# Side-chain replacements in a minibinder against a DUF47 domain-containing protein

The starting design is a 67-residue minibinder that lays two helices against a largely helical face of its target, a DUF47 domain-containing protein from unclassified Armatimonadota. All structures and binding effects here are computed predictions, so experiments might show something different.

Target sequence: MGLRLIPREEKFFDLFVQQAENVLEGARQLKDLLENYTDLEQKRMLIEKTESNGDEIAHRIIEKLNTTFSTPMDREDIHALTSALDDILDLINGTAQRLHLYRVNNITPEAVKLANIILRATEETLALTQNLENMKQPKNMKARWIEVNRLENEGDAVSRAAIAGLFENETNPIEVIKWKELYEHLETATDKCEDAANIVEAVVLKNA

Starting design: MSEEERQEILAAIEQLVKAKKRAGDAKKAVRRSGLSPEIKDELEDELDEIMDALQATINKLTDLLIN

Predicted starting complex, target first:
Amino acid sequence: MGLRLIPREEKFFDLFVQQAENVLEGARQLKDLLENYTDLEQKRMLIEKTESNGDEIAHRIIEKLNTTFSTPMDREDIHALTSALDDILDLINGTAQRLHLYRVNNITPEAVKLANIILRATEETLALTQNLENMKQPKNMKARWIEVNRLENEGDAVSRAAIAGLFENETNPIEVIKWKELYEHLETATDKCEDAANIVEAVVLKNA
Amino acid sequence: MSEEERQEILAAIEQLVKAKKRAGDAKKAVRRSGLSPEIKDELEDELDEIMDALQATINKLTDLLIN
């Protein structure tokens, strides 16, 4: 029995790839929202739906984990990767919600830069996650892993400079509070992409 | 490379990745602190140097596993 049919392993890996694809769609939606800052409510609701779909995928992974005795990778890693991917969507959605809640009128160039960094990081994260299906022959793993790390460093640098500029140049303390929190959310999304990439890299190395 | 040596290298990589994460968390705590902008910049730069060194070592160890 013990199977040689690989449906359980493919089902976990399929769900992770589906989630990474969903995360990429959320990043595209966020980029569009910030670059084309019109129809905020409509675009916010699209992001919320993508995040809700992500919650459903995460629940399916955890449910499958709870009903599967022998898993294709460490259970701790399954939990960690599920959480990291879901957190990216939570932060994307949280940014969109705050734009509405804080009645943000204008998007800064730094926010657009961070959205682009998130998009590139989620593209690399998807490509990395796809290697879980064939861990014996990973494709471009090291280069993609390094690129996610570089993108997180870039995101940290952009957010750090943006926050410093707020404290230096912004005279309205309410705007400082709004934008500090927004920049922190955007940067944290890149950090979670790096977390996901690190988990995938570790899993592939363990199984290579 | 023996499987035992391989497992030792994997464990080292895992610890270094965790250390880099902790250094990043420390950098964010410094950023959010009430320290002067000059002190924050200095400490964040030092933490960035530590994180870069950790990543360089991680990369070298990873190369031993895949080469």
């Amino acid at each position: 029995m013990g199977l040689r049919l690989i449906p359980r392993e493919e089902k976990f890996f399929d769900l992770f790839v589906q989630q990474a694809e969903n995360v990429l769609e959320g990043a595209r939606q966020l980029k569009d929202l910030l670059e084309n800052y019109t129809d905020l409510e409509q675009k916010r609701m699209l992001i919320e739906k993508t995040e809700s779909n992500g919650d459903e995928i995460a629940h399916r992974i955890i449910e499958k984990l709870n009903t599967t005795f022998s898993t294709p990778m460490d259970r701790e890693d399954i939990h960690a990767l599920t959480s990291a991917l879901d957190d990216i969507l939570d932060l994307i959605n949280g940014t969109a919600q705050r734009l509405h809640l804080y009645r943000v009128n204008n998007i800064t160039p730094e926010a657009v830069k961070l959205a682009n960094i998130i998009l590139r990081a989620t593209e690399e994260t998807l490509a990395l996650t796809q290697n879980l299906e064939n861990m014996k022959q990973p494709k471009n793993m090291k280069a993609r892993w390094i690129e996610v790390n570089r993108l997180e460093n870039e995101g940290d640098a952009v957010s750090r400079a943006a926050i410093a500029g707020l404290f230096e140049n912004e005279t309205n303390p309410i705007e400082v509070i709004k934008w500090k929190e927004l920049y922190e959310h955007l940067e944290t999304a890149t950090d979670k992409c790096e977390d996901a990439a690190n988990i995938v890299e570790a899993v592939v190395l363990k199984n290579a | 490379m023996s499987e035992e040596e391989r497992q030792e290298i994997l464990a080292a990589i895992e610890q270094l990745v965790k250390a880099k994460k902790r250094a990043g968390d420390a950098k964010k705590a410094v950023r959010r602190s009430g320290l002067s902008p000059e002190i924050k910049d200095e400490l964040e730069d030092e933490l960035d140097e530590i994180m870069d060194a950790l990543q360089a070592t991680i990369n070298k160890l990873t190369d031993l596993l895949i080469n």

Helix 1 of the binder presents a row of basic side chains to acidic residues on the target. Its K20 pairs with E194, K21 with D191 and D195, K28 with E187 and D191, and both K27 and R31 with D156. Nearer the binder's N-terminus, R6 and L10 meet the target's L205, and V17 rests on the target's N198.

On helix 2 the charges are reversed, with the binder's D41, E44, D45 and D48 gathered around the target's R160. Farther along, the binder's I58, T62 and L65 cover a patch formed by the target's W145 and L205, while D63 and I66 meet the target's K142. Each round makes one replacement in the working design, meaning the best design so far, and is judged against it.

## Round 1: D63Y

The predicted effect of D63Y is that binding gets far weaker. In the working design, D63 sits near the end of helix 2 and forms a salt bridge with the target's K142. Tyrosine removes the negative charge and puts a bulky ring in its place. Losing the charge pair is a reasonable explanation, but the variant cannot be placed reliably on the target, so what the ring does is unknown. The working design keeps D63.

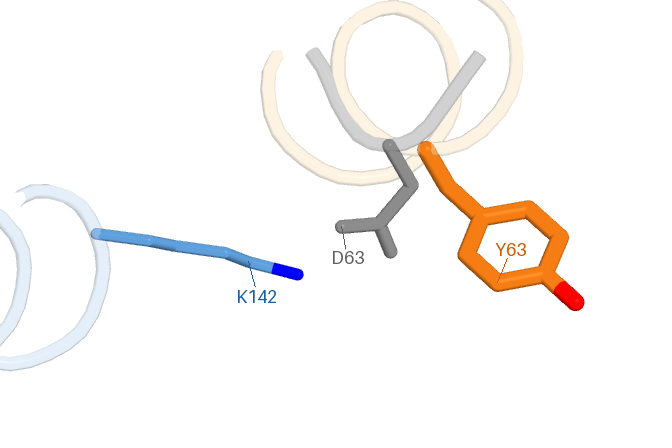
D63Y beside the target's K142, with the variant laid onto the earlier design's pose, the old side chain in gray, the new one in orange and the target residue in blue. Dashes in these pictures mark polar contacts in a single prediction; the discussion ignores those that don't recur across predictions.

## Round 2: V17N

Engagement of the target by the V17N variant is predicted to wane. V17, midway along helix 1, lies against the target's N198. Asparagine is similar in size, but it is polar, costs more to withdraw from water and is not a good helix former. I would infer that a nonpolar surface suits this spot even though its partner is polar, although the variant's placement is too uncertain to confirm that. Valine stays.

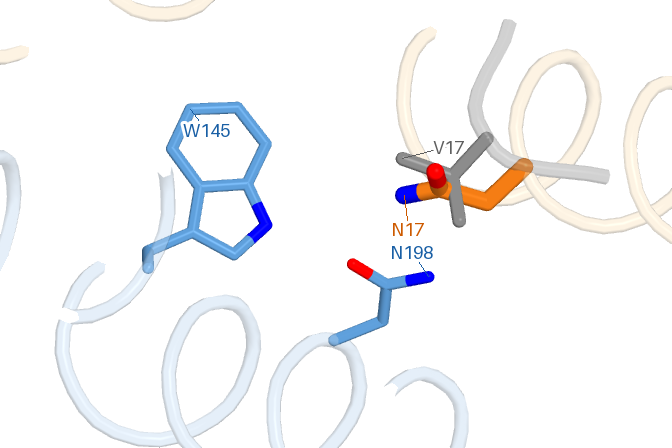
V17N with the target's W145 and N198.

## Round 3: E44Q

Engineered into the working design, E44Q is predicted to loosen binding severely. E44, on helix 2, lies along the target's R160 and forms a salt bridge with it. Glutamine has nearly the same shape and can still make hydrogen bonds, so the result points to the missing charge. Apparently the binder's neighbouring aspartates cannot make up for it, though there is no dependable model of the variant complex to check. The replacement is dropped.

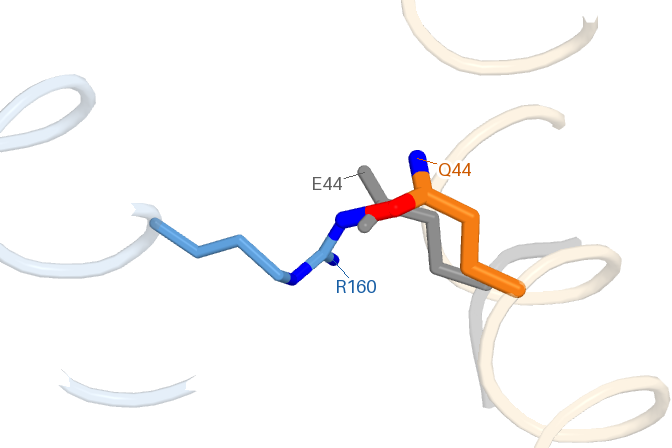
E44Q with the target's R160.

## Round 4: K60E

With K60E, the binder is expected to grip the target about as well as before. Position 60 is on helix 2, and neither the lysine nor the glutamate keeps up any contact with the target. That is probably why a full charge reversal matters so little here, when merely neutralizing E44 is so costly. With nothing gained, K60 is retained.

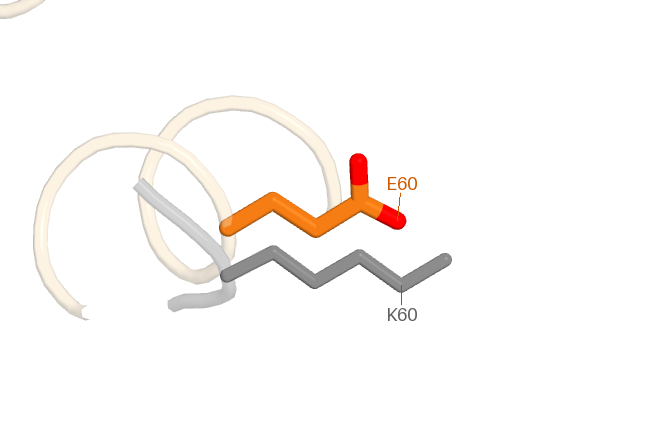
K60E, with no target residue close enough to be drawn.

## Round 5: R32P

The predicted effect of R32P is that binding gets weaker. R32, on helix 1, only grazes the target's E184, so there is little direct contact to lose. I suspect the backbone instead: proline lacks the amide hydrogen that a helix needs, and a distortion here could disturb the binder's adjacent R31, which pairs with the target's D156. The variant has no well-defined position on the target, so this remains an inference. R32 stays.

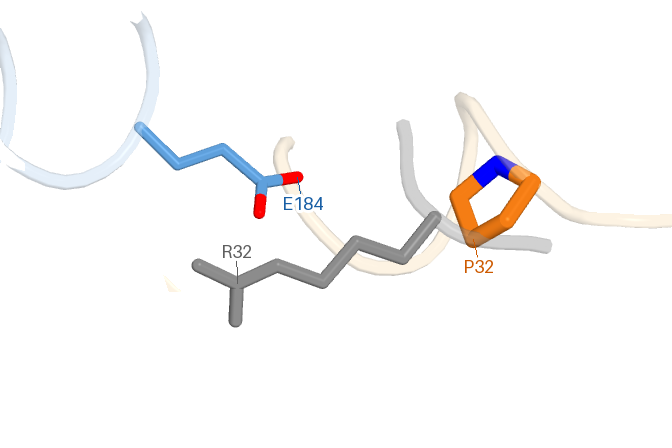
R32P with the target's E184.

## Round 6: K27N

Predicted engagement of the target falls sharply in the K27N variant. K27 reaches from helix 1 to form a salt bridge with the target's D156, and asparagine has neither the charge nor the length to do the same. The binder's own D48 also lies close to D156, so the lysine may be easing repulsion between those carboxylates. The new contacts cannot be read with any assurance, and the working design keeps its lysine.

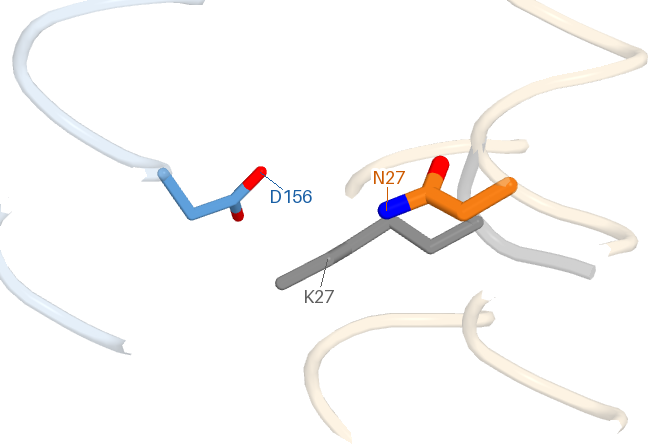
K27N with the target's D156.

## Round 7: Q55S

Built into the working design, Q55S greatly loosens the modelled binding. Q55, on helix 2, makes only glancing contact with the target's N149, and the serine variant yields no trustworthy arrangement of the complex. The contacts do not explain so large a loss. Serine is shorter and less favourable in a helix than glutamine, and either property could contribute. Q55 remains in place.

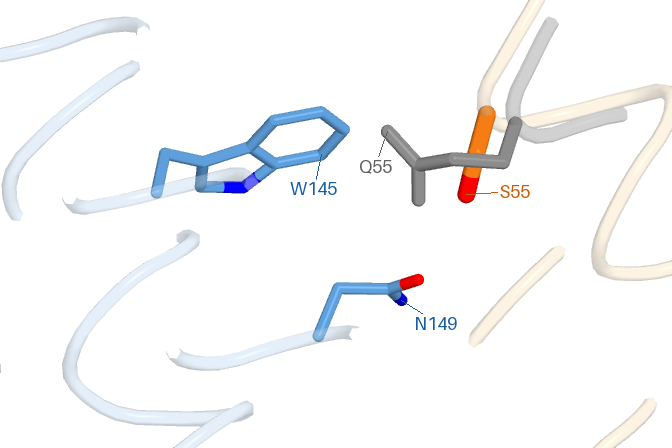
Q55S with the target's W145 and N149.

## Round 8: R6V

With R6V, the binder is predicted to grip the target far worse. R6, early in helix 1, donates a hydrogen bond to the backbone of the target's L205. That residue is near the end of a target helix, where carbonyl groups tend to be free to accept such bonds. A short, nonpolar valine side chain could not supply one, and may leave this end of the binder untethered, though how the variant would sit is unresolved. R6 is kept.

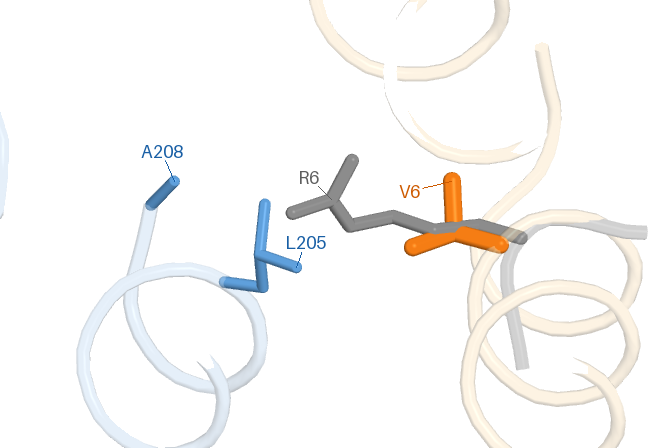
R6V with the target's L205 and A208, the variant laid onto the earlier design's pose.

## Round 9: T62R

The expected effect of T62R is that binding gets stronger. T62, on helix 2, rests against the target's W145 and L205. Arginine preserves that packing and extends to the target's E201, lying against it and forming a salt bridge, while also hydrogen bonding to the target's N198. It seems well matched to a hydrophobic patch with an acidic rim, since it has a nonpolar stem and a positive tip.

Other contacts shift as well. The binder's L10 now meets the target's K206, and the target's W145 gains contact with the binder's I66 while losing I58. T62R is carried forward into the working design.

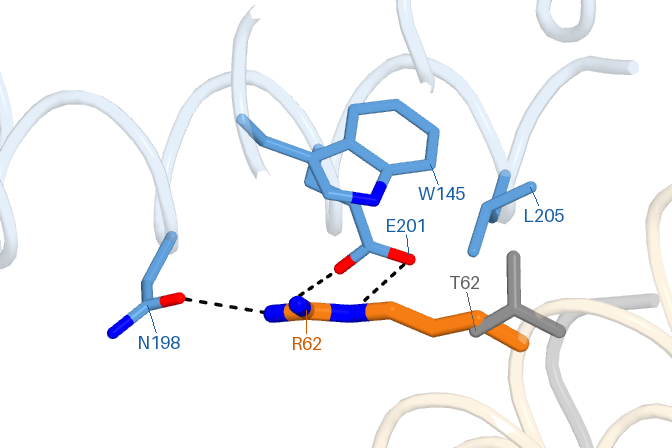
T62R with the target's W145, N198, E201 and L205.

## Round 10: Q55F

Engagement of the target is computed to intensify with Q55F. In the working design, which now carries R62, Q55 lies against the target's N149 and hydrogen bonds to it. Phenylalanine gives up that bond but stays against N149 and adds contact with the target's I146. Elsewhere, the binder's I66 comes away from the target's K142.

Taken with the serine result, this suggests that position 55 benefits from a side chain large enough to cover the target surface, and that nonpolar packing is worth more here than the hydrogen bond. F55 joins R62 in the working design.

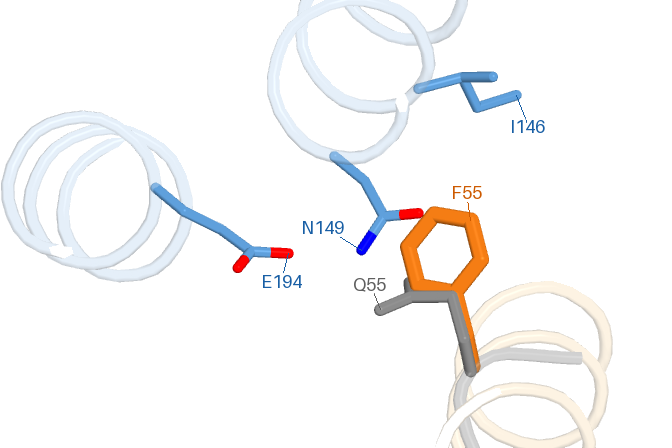
Q55F with the target's I146, N149 and E194.

## Round 11: D63E

Introduced into the working design, D63E is expected to preserve binding at about the same level. Glutamate keeps the salt bridge to the target's K142, and its longer chain also lies against that lysine, to no evident benefit. Set beside D63Y, this suggests that the negative charge is what counts at position 63, with some latitude in length. The working design continues with D63.

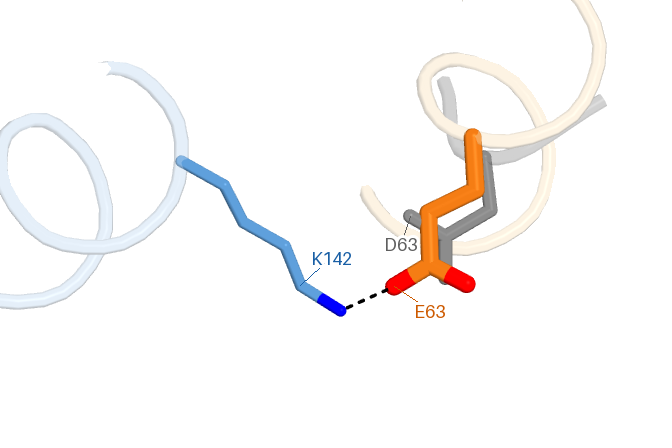
D63E with the target's K142.

## Round 12: N59V

With N59V, the binder is predicted to grip the target better. N59, a turn along helix 2 from F55, only brushes the target's W145 and I146, whereas valine settles against W145. The gain plausibly comes from putting a nonpolar side chain next to the indole ring in place of an amide that prefers water. It mirrors position 17, where valine also fares better than asparagine. V59 is adopted alongside F55 and R62.

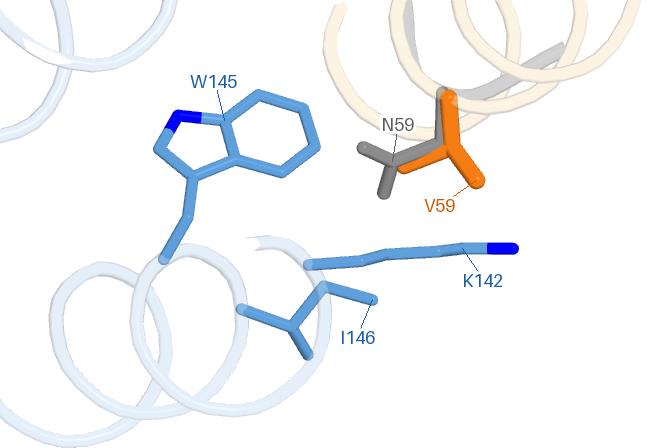
N59V with the target's K142, W145 and I146.

## Round 13: D52A

D52A is predicted to make binding neither stronger nor weaker. D52, on helix 2, is just within reach of the target's N153, and alanine has no lasting contact with the target. Unlike E44 and D63, this carboxylate has no salt bridge across the interface, which may be why it is dispensable. The replacement is not carried forward.

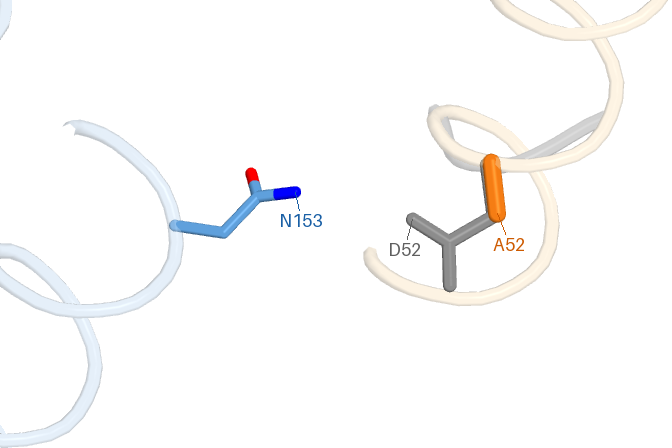
D52A with the target's N153.

## Round 14: M51Q

Modelled engagement of the target persists essentially unchanged in the M51Q variant. Neither methionine nor glutamine at this helix 2 position touches the target consistently. Both are flexible and comfortable in a helix, so the added polarity presumably leaves the binding face much as it is. M51 stays.

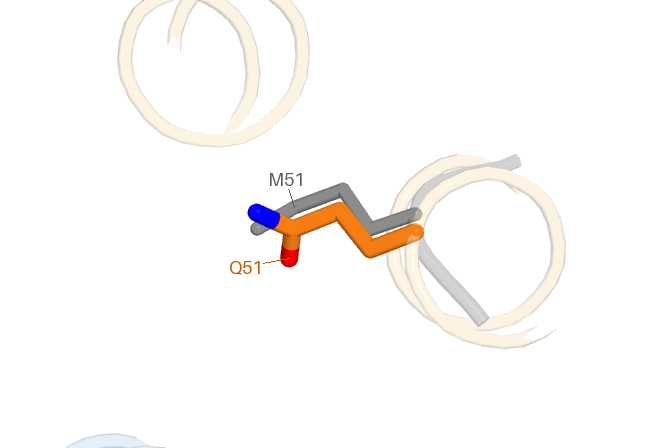
M51Q, with no target residue near enough to be shown.

## Round 15: R31Y

Engineered into the working design, R31Y loosens predicted binding by a large margin. R31, on helix 1, forms a salt bridge with the target's D156 and lies against its R160. Tyrosine instead rests on the target's I163 and K180 and hydrogen bonds to its E184.

The changes spread across the interface. The binder's K27 now presses against the target's R160, bringing like charges together. The binder also loses the salt bridge from K28 to the target's E187, the hydrogen bond from K20 to N149 and the backbone hydrogen bond from D41 to R160. The ring's new contacts apparently cannot repay the disruption of this polar network, and R31 is retained.

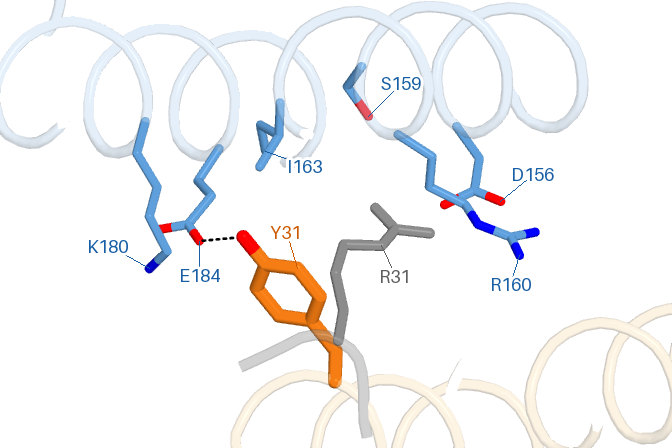
R31Y with the target's D156, S159, R160, I163, K180 and E184.

## The resulting design

The best design overall carries Q55F, N59V and T62R, and it is predicted to bind far better than the start.

Final sequence: MSEEERQEILAAIEQLVKAKKRAGDAKKAVRRSGLSPEIKDELEDELDEIMDALFATIVKLRDLLIN

The replacements fall on successive turns of helix 2. In the modelled complex, which is predicted with confidence, F55, V59 and R62 all lie against the target's W145, and the binder's I58 is back in contact with it too. R62 keeps its salt bridge to the target's E201, although its hydrogen bond to N198 is no longer seen.

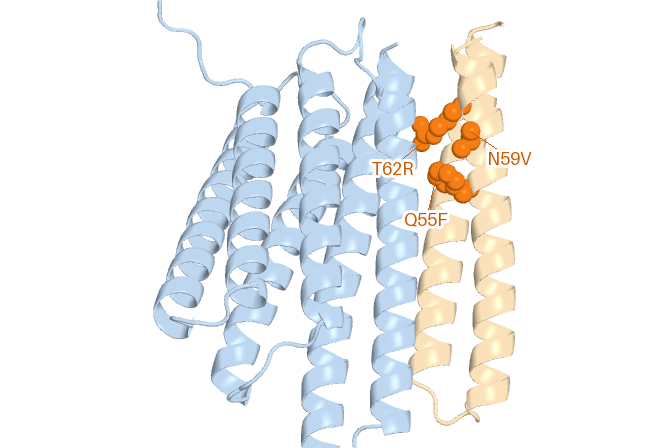
The whole final complex, with the target in pale blue, the binder in pale orange and the side chains that differ from the start as orange spheres.

## What this target wants from a binder

The predictions favor nonpolar coverage of the target's W145, I146 and L205. On the binder, that means a large side chain such as phenylalanine at 55, a compact hydrophobic one such as valine at 59, and arginine at 62, which covers the patch while reaching the target's E201. On helix 1, they prefer valine to asparagine at 17, against the target's N198, and a long hydrogen bond donor at 6, for the backbone of the target's L205.

They also favor matched charges: basic side chains at binder positions 27 and 31 for the target's D156, an acid at 44 for its R160, and either aspartate or glutamate at 63 for its K142. The binder's K20, K21, K28, D41, D45 and D48 extend this network, though none is tested on its own. Positions 51, 52 and 60 make little or no contact and tolerate the replacements tried.

The changes to avoid, by these predictions, are neutralizing the tested salt bridges, putting a short side chain at 6 or 55, and placing proline in helix 1 at 32. An aromatic ring is favored at 55, where it meets nonpolar surface, and disfavored at 31 and 63, where it displaces a paired charge.